Mutating a nanobody against a bacterial DUF2325 domain-containing protein

Target sequence: MSVAILGGMDRLKSYYVKQGRDLGFSNVKVFSRKFPDMVKRLKSYGGIVICTKNVAHTMVEGTVRMAQVNGIPIARTHSNSVSAMKECMKKMSN

Starting nanobody sequence: QVQLVESGGGSVQAGGSLRLSCAASGQTFNINRMGWFRQAPGKEREGVAALTVGDGSTYYADSVKGRFTVSLDNAKNTVYLQMNSLKPEDTALYYCAALEYRDTDTGIVVERFYWGQGTQVTVSA

Folding the sequences together gives this model.
Amino acid sequence: MSVAILGGMDRLKSYYVKQGRDLGFSNVKVFSRKFPDMVKRLKSYGGIVICTKNVAHTMVEGTVRMAQVNGIPIARTHSNSVSAMKECMKKMSN
Amino acid sequence: QVQLVESGGGSVQAGGSLRLSCAASGQTFNINRMGWFRQAPGKEREGVAALTVGDGSTYYADSVKGRFTVSLDNAKNTVYLQMNSLKPEDTALYYCAALEYRDTDTGIVVERFYWGQGTQVTVSA
Repeated sequence: MSVAILGGMDRLKSYYVKQGRDLGFSNVKVFSRKFPDMVKRLKSYGGIVICTKNVAHTMVEGTVRMAQVNGIPIARTHSNSVSAMKECMKKMSN
Repeated sequence: QVQLVESGGGSVQAGGSLRLSCAASGQTFNINRMGWFRQAPGKEREGVAALTVGDGSTYYADSVKGRFTVSLDNAKNTVYLQMNSLKPEDTALYYCAALEYRDTDTGIVVERFYWGQGTQVTVSA
């Protein structure tokens, strides 16, 4: 299962990725800045973590709507800590 | 994981009735809402009716109010859609949907929609 992380802190990116790998995710991608067509790119992931502190409301809404239609699990948190990202990824898998 | 199995679709003449069923199985403990969506050819998927598991509150699209009734059998984890006074514009592929939602005490919210494969409803003039 692959996971995309929206938001978080750039300096913690490698720690987020390590936690996801340790949890057994095959691919962990951090999207710490918005890009054109980001929602389309997110469609390919098996799960999405959103740090709501760092992500614009319109991007959150678009991502949630796309994920709902495609049956992609979402975990959301207001924290950008490594432990919060770990818990989001952990709770997303069964 | 949650699996949804729809049944009850078919063909009927305008003015007729059909009853759709959707059985949920698997890890259904955190399913908070169940309901029905439909998609006609060339149109976007739209919500038809939904029921909140805890308090039994319901939602209906304006186009089906008074004609469709959603209900839930908690013991069987099965949601139903009773469709009366059917019209040709009700023709669509009907999908069962279930929302898993958890608002944890640690500030983490987890949600996922589960979708059935769909059951065809065809209403002839």

Residues are numbered sequentially along each chain, without an antibody numbering scheme. Every structure and binding effect described here was computed, and none was measured.

The site centered on a target strand, Ile74 to Thr77, flanked by a helix bearing Gln68 and Val69 and another bearing Glu87, Cys88 and Lys91. The binder's third hypervariable loop, CDR3, lay along this strand, with Val109 and Glu111 making backbone hydrogen bonds to target Arg76 and Ile74, respectively. Binder Ile108 and Val110 rested on the target near the second of those helices, while Phe113 and framework Trp115 met the first. Each round mutated the working design, meaning the best binder so far, and was compared with it.

In round 1, following p.Ile108Arg, predicted binding to the target was greatly reduced. The CDR3 isoleucine had nestled against target Glu87 and Cys88, whereas the arginine variant could not be placed reliably. Pairing arginine with a glutamate might look attractive, but this spot probably needed a compact nonpolar side chain. The starting sequence remained the working design.

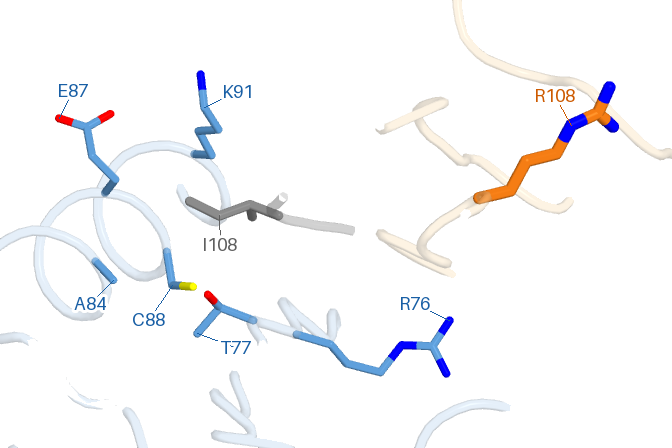
The p.Ile108Arg variant overlaid on the earlier pose near target Glu87 and Cys88, with the old side chain gray, the new one orange and target residues blue. Dashes in these pictures mark polar contacts in a single prediction; the text counts only contacts that most of the models share.

Round 2 put p.Val109Leu on the binder, and predicted affinity decreased relative to the working design. Valine had lain against target Arg76 and bonded to its backbone; with leucine, the docking became uncertain. Valine branches at its beta carbon, which favors an extended backbone, so leucine may have supported the strand pairing less well. Valine stayed.

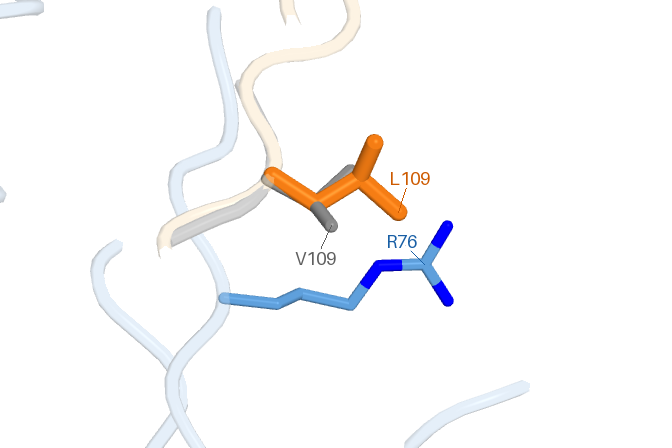
Close-up of p.Val109Leu with target Arg76.

When p.Gly107Glu was modeled in round 3, the complex was strongly destabilized. This CDR3 glycine had only grazed target Arg76, Thr77 and His78, yet the variant found no dependable binding position. Glycine takes little room and permits unusual backbone angles, and the loop may have needed either property. It was retained.

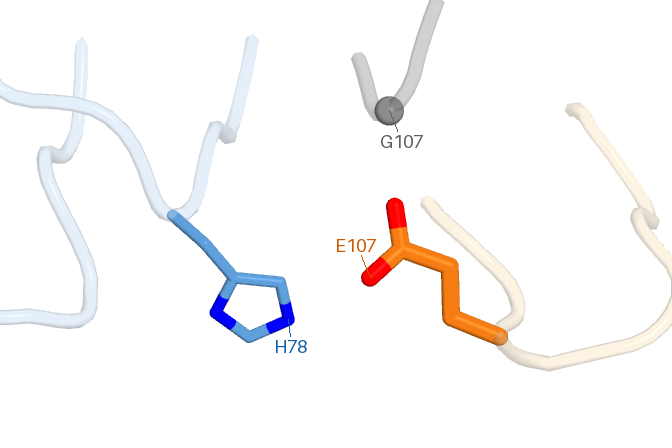
The p.Gly107Glu variant overlaid on the earlier pose beside target His78.

In terms of predicted binding, p.Val110Arg in round 4 was a large step backward. Valine had sat against Ala75 on the target strand, and no trustworthy complex emerged with arginine. A long, charged side chain was probably hard to accommodate over that small nonpolar residue. The working design was unchanged.

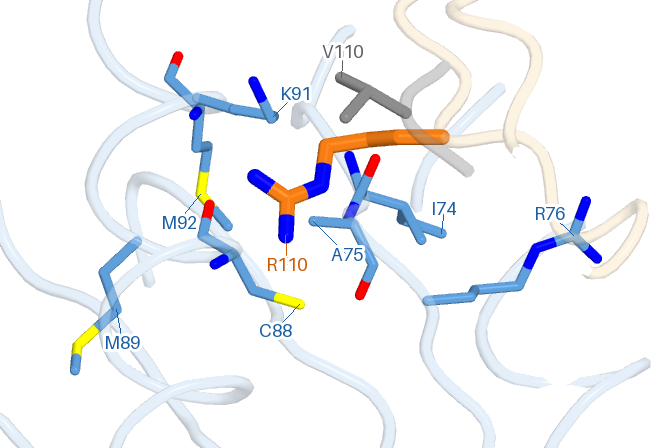
The p.Val110Arg variant overlaid on the earlier pose near target Ala75, Cys88, Lys91 and Met92.

Following p.Asn32Tyr, p.Gly54Ser, p.Tyr101Arg and p.Val109Ile together in round 5, predicted binding was essentially unaltered. Binder positions 32 in CDR1 and 54 in CDR2 had no lasting target contact before or after, and position 101 in CDR3 lost its faint touch on target Arg76. Ile109, beta-branched like valine, preserved the backbone bond to Arg76 but no longer leaned on it. Binder Thr106 gained a hydrogen bond and close contact with target Glu87. Gains and losses may have canceled, and the set was not adopted.

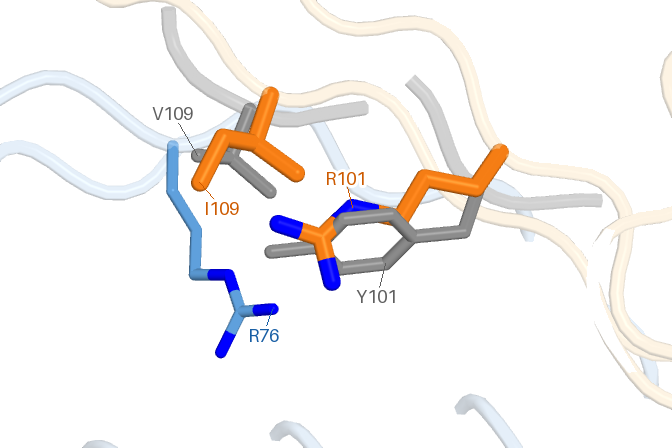
Close-up of p.Val109Ile and p.Tyr101Arg with target Arg76.

Round 6 introduced p.Glu111Asp, and predicted affinity increased greatly relative to the working design. Aspartate kept the backbone bond to target Ile74 and the salt bridge to Arg76, while giving up the glutamate's hydrogen bond to Gln68. Binder framework residue Phe37 now settled against target Val69, Asn70 and Gly71, although binder Arg102, Val110 and Arg112 lost contacts. Shortening the acid by one methylene may have let the nanobody seat differently and bring its framework into play. This variant became the working design.

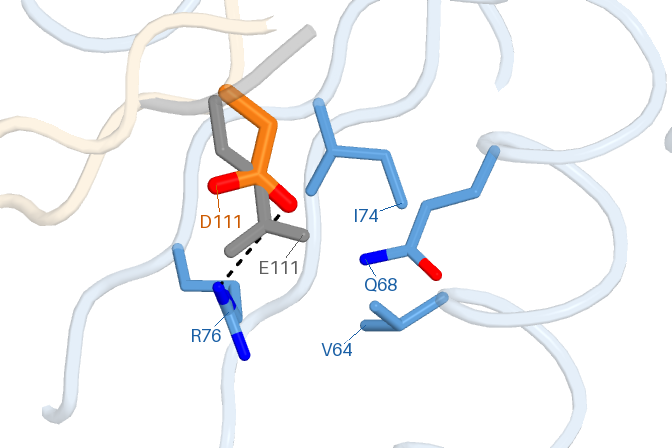
Close-up of p.Glu111Asp with target Val64, Gln68, Ile74 and Arg76.

When p.Asn32Tyr, p.Tyr101Arg, p.Asp103Arg and p.Val109Ile were modeled together in round 7, the complex was stabilized. Binder positions 32 and 103 stayed clear of the target, Arg101 approached the like-charged target Arg76, and Ile109 kept its backbone bond there. Binder Thr106 again engaged target Glu87, and Arg112 bonded to the backbone of target Met92, while binder Phe37 and Tyr59 lost some contact. No single mutation could be credited: compared with round 5, both the set and the parent design differed. All four were carried forward.

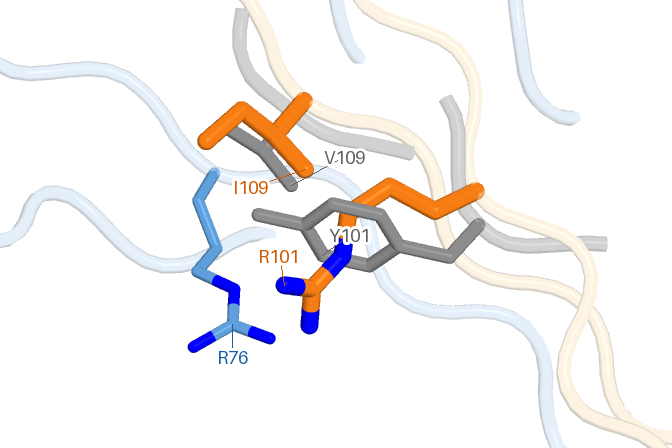
Close-up of p.Val109Ile and p.Tyr101Arg beside target Arg76.

For predicted binding, p.Phe113Ile in round 8 was a major setback. The CDR3 phenylalanine had covered target Ala67, Gln68 and Ile72, whereas isoleucine reached only Gly71. Binder Tyr32 and Leu99 picked up contacts with target Gln68, and Trp115 with Gly71, but these apparently could not replace a broad, flat ring at the end of the helix. Phenylalanine stayed.

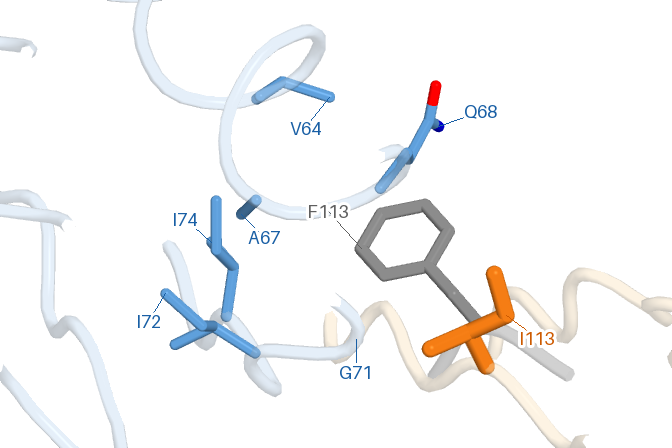
Close-up of p.Phe113Ile with target Ala67, Gln68, Gly71 and Ile72.

Following p.Thr104Asn, p.Ile108Lys, p.Asp111Ile and p.Phe113His in round 9, predicted binding was sharply reduced. The original CDR3 residues had contacted target Lys91, Glu87 and Cys88, the strand, and the Gln68 region, respectively. The variant had no reliable placement. Removing an acid while making two hydrophobic positions polar offered several possible causes, which this round could not separate. The set was discarded.

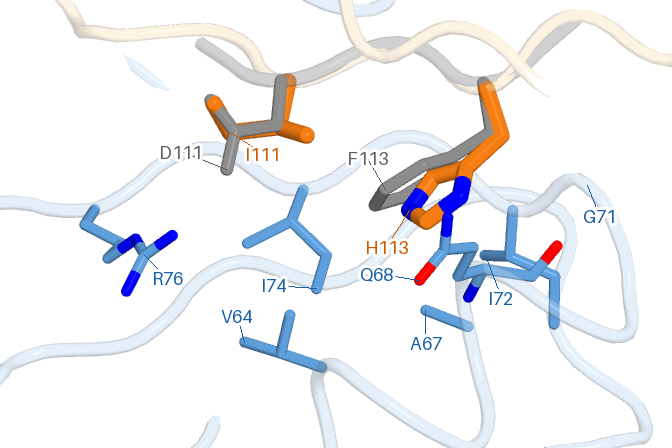
The variant with p.Phe113His and p.Asp111Ile overlaid on the earlier pose near target Gln68, Ile72, Ile74 and Arg76.

Round 10 combined p.Thr104Gln, p.Ile108Thr, p.Asp111Tyr and p.Arg112Leu, and predicted affinity decreased relative to the working design. Binder Gln104 only brushed target Lys91, and Thr108 hydrogen-bonded to target Thr77 instead of resting on Glu87 and Cys88. Binder Tyr111 kept the backbone bond to target Ile74 without the salt bridge, while Leu112 traded arginine's hydrogen bonds for nonpolar contact with target Met92. Binder Thr106 also let go of target Glu87. Together these losses seemingly outweighed renewed contacts from binder Phe37 and Tyr59, and none of the mutations was kept.

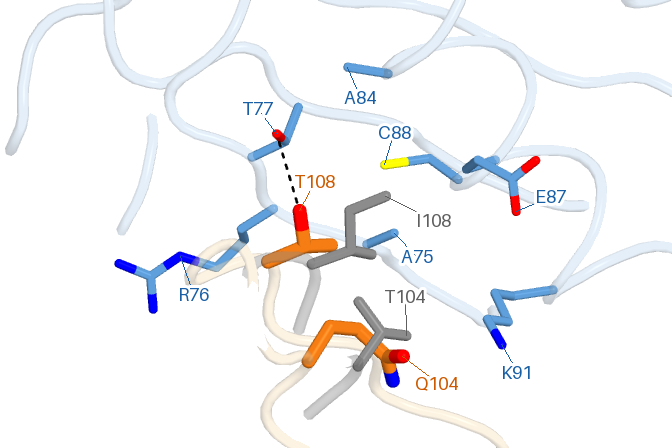
Close-up of p.Ile108Thr and p.Thr104Gln with target Thr77, Glu87, Cys88 and Lys91.

When p.Arg33Thr was modeled in round 11, the complex was stabilized. Neither residue at this CDR1 position touched the target consistently, so the effect was presumably indirect. Binder Phe37 regained target Asn70 and Gly71, and Tyr59 in CDR2 regained Val69. Meanwhile binder Asp111 lost its salt bridge, and Arg112 its bonds to the backbone of target Lys91 and Met92. Removing a bulky, charged neighbor may have eased the framework's approach. The mutation joined the working design.

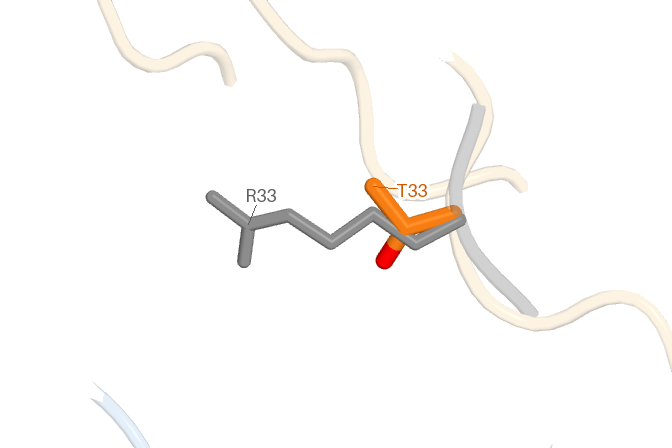
Close-up of p.Arg33Thr, with the old binder overlaid on the new pose and no target residue near enough to draw.

In round 12, p.Ile109Trp was predicted to be a large step backward for binding. Like isoleucine, tryptophan lay against target Arg76 and bonded to its backbone, and binder Asp111 even recovered its salt bridge. The contacts did not explain the loss, though tryptophan, like leucine earlier, lacks a beta branch. Isoleucine was retained.

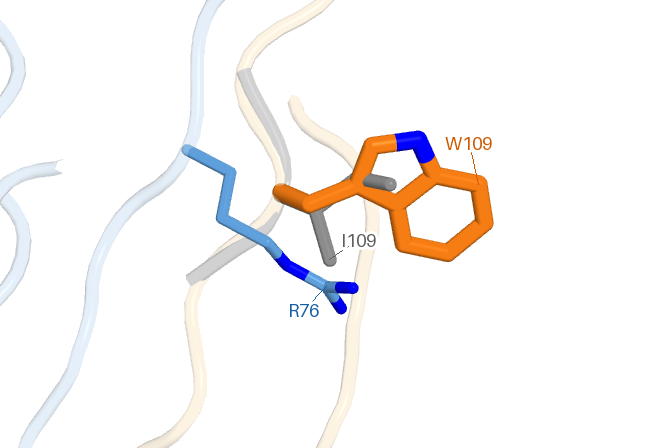
Close-up of p.Ile109Trp with target Arg76.

Following p.Arg101Thr in round 13, predicted binding was greatly reduced. The binder's arginine had sat near target Arg76, so removing it might have been expected to relieve repulsion, yet the variant could not be docked with any certainty. The contacts gave no explanation. Since tyrosine had also served here, a large side chain may have helped shape CDR3. Arginine stayed.

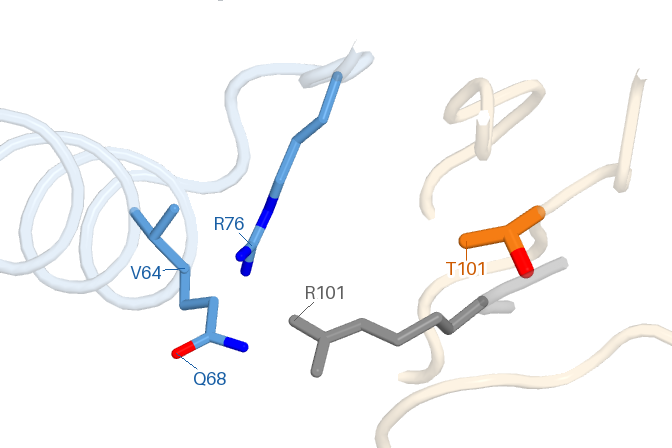
Close-up of p.Arg101Thr with target Val64, Gln68 and Arg76.

Round 14 tried p.Phe113Ile on the updated binder, and predicted affinity fell far below that of the working design. The ring had by then been resting on target Gln68, Gly71 and Ile72, and with isoleucine no convincing arrangement appeared. The apparent need for phenylalanine had thus survived the change at position 33, and the mutation was again rejected.

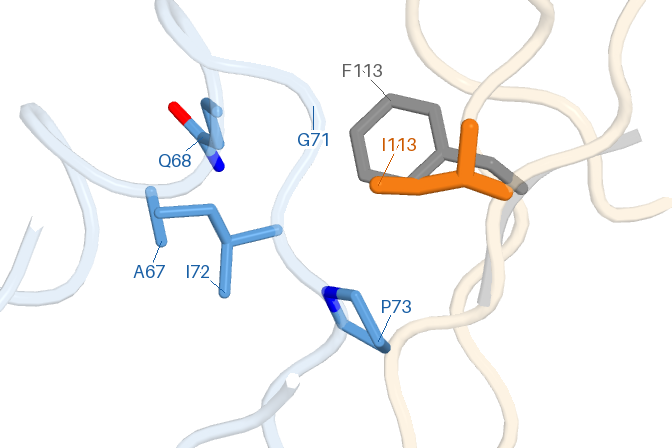
Close-up of p.Phe113Ile with target Gln68, Gly71, Ile72 and Pro73.

When p.Leu99Asn, p.Thr104Lys, p.Ile108Phe and p.Arg112Phe were modeled in round 15, the complex was severely destabilized. In CDR3, Leu99 had touched target Gln68, Thr104 had skimmed Glu87, Ile108 had met Glu87 and Cys88, and Arg112 had engaged Met92 and Asn94. The variant's position was too uncertain to interpret. Crowding by the new rings or loss of arginine's hydrogen bonding could have contributed, but no mutation was isolated, and none was kept.

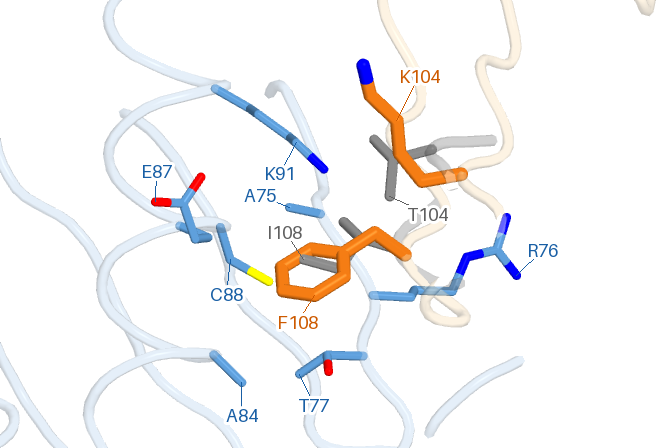
Close-up of p.Ile108Phe and p.Thr104Lys with target Thr77, Glu87, Cys88 and Lys91.

In terms of predicted binding, p.Phe113Met in round 16 was far behind the working design. Methionine held on to target Gln68 but not Gly71 or Ile72, and binder Phe37 came away from target Val69, Asn70 and Gly71. Binder Arg102 and Thr104 made new contacts on the opposite side of the site. A flexible chain probably could not brace this region as the rigid ring had, and phenylalanine remained.

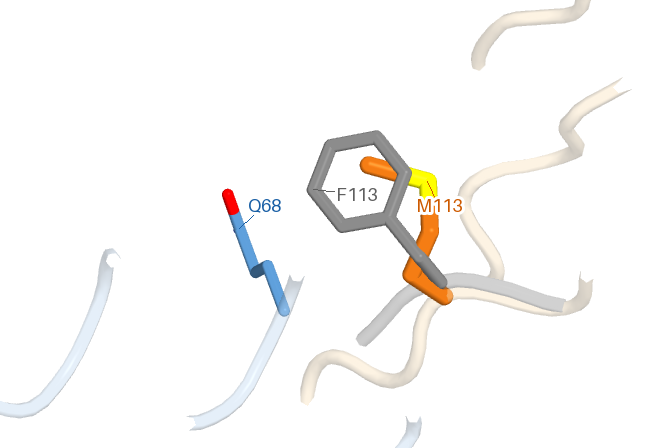
Close-up of p.Phe113Met with target Gln68, the old binder overlaid on the new pose.

Following p.Asp111Arg in round 17, predicted binding dropped steeply. Aspartate had touched target Ile74 and bonded to its backbone, whereas the arginine variant lacked a credible binding mode. Even with the salt bridge already gone, a long positive side chain near target Arg76 probably brought repulsion and crowding. Aspartate was kept.

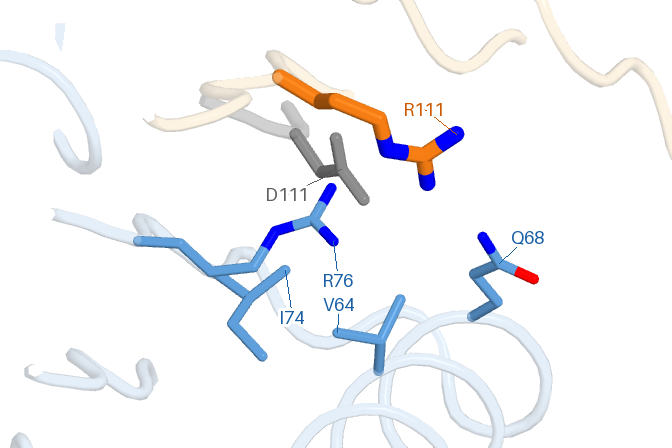
The p.Asp111Arg variant overlaid on the earlier pose near target Gln68, Ile74 and Arg76.

Round 18 placed p.Ile108Leu on the binder, and predicted affinity decreased greatly relative to the working design. Leucine preserved the contacts with target Glu87 and Cys88 and added Thr77, so the contacts alone did not account for the result. Because the two residues are isomers, side-chain shape or backbone preference was the likely difference. Isoleucine stayed.

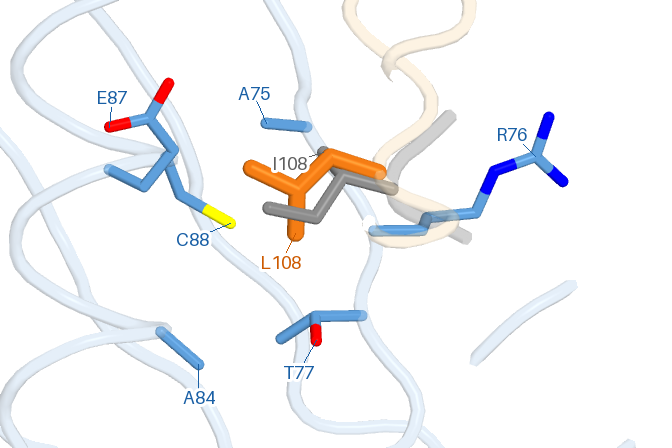
Close-up of p.Ile108Leu with target Thr77, Ala84, Glu87 and Cys88.

When p.Phe113Leu was modeled in round 19, the complex was strongly destabilized. The ring's contacts with target Gln68, Gly71 and Ile72 gave way to an unresolved placement. Leucine thus joined isoleucine and methionine in suggesting that hydrophobicity alone was insufficient here. The working design stood.

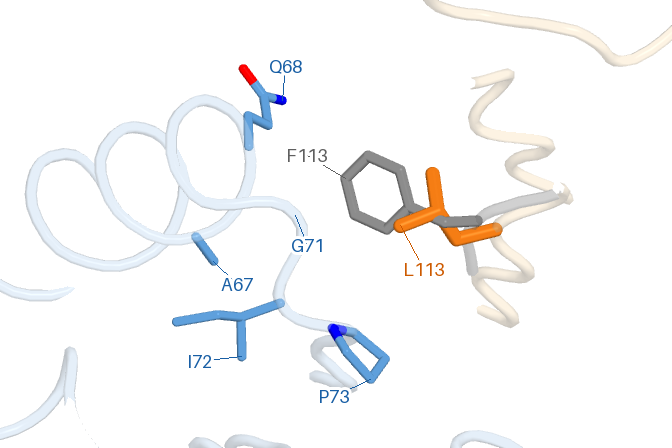
The p.Phe113Leu variant overlaid on the earlier pose near target Gln68, Gly71 and Ile72.

The best design overall was the one from round 11, carrying p.Asn32Tyr, p.Arg33Thr, p.Tyr101Arg, p.Asp103Arg, p.Val109Ile and p.Glu111Asp. It was predicted to bind far better than the starting nanobody, with a confidently modeled interface.

Final nanobody sequence: QVQLVESGGGSVQAGGSLRLSCAASGQTFNIYTMGWFRQAPGKEREGVAALTVGDGSTYYADSVKGRFTVSLDNAKNTVYLQMNSLKPEDTALYYCAALERRRTDTGIIVDRFYWGQGTQVTVSA

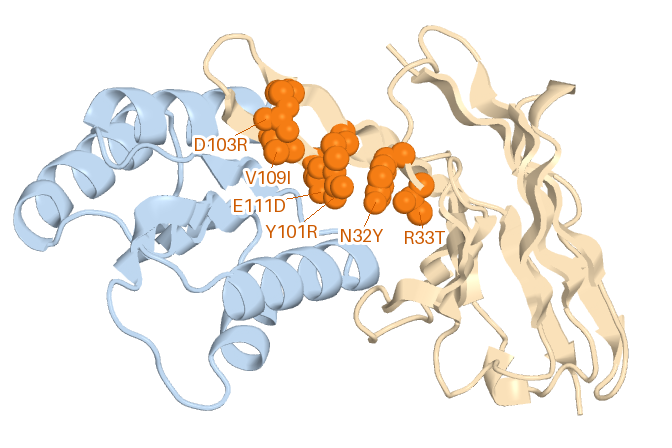
The whole final complex, with the target pale blue, the binder pale orange and side chains that differ from the start as orange spheres.

For this target, the predictions favored a CDR3 that paired with the backbone of Ile74 and Arg76 through binder positions 111 and 109. Position 109 did best with beta-branched valine or isoleucine, and position 111 with aspartate, even though its salt bridge did not persist. On one side, the binder needed isoleucine at 108 against target Glu87 and Cys88, supported by Thr106, Val110 and Arg112. On the other, it needed phenylalanine at 113 over target Gln68, Gly71 and Ile72, with binder Phe37, Tyr59, Leu99 and Trp115 close by. Glycine at 107, a large residue at 101 and threonine over arginine at 33 were also favored, perhaps for their effects on loop shape and seating.

The predictions argued against arginine at binder positions 108, 110 and 111, glutamate at 107, leucine at 108 or 109, tryptophan at 109, and aliphatic replacements for the ring at 113. They favored preserving side-chain shape along the paired strand, where even a conservative swap or an added contact could accompany weaker computed binding.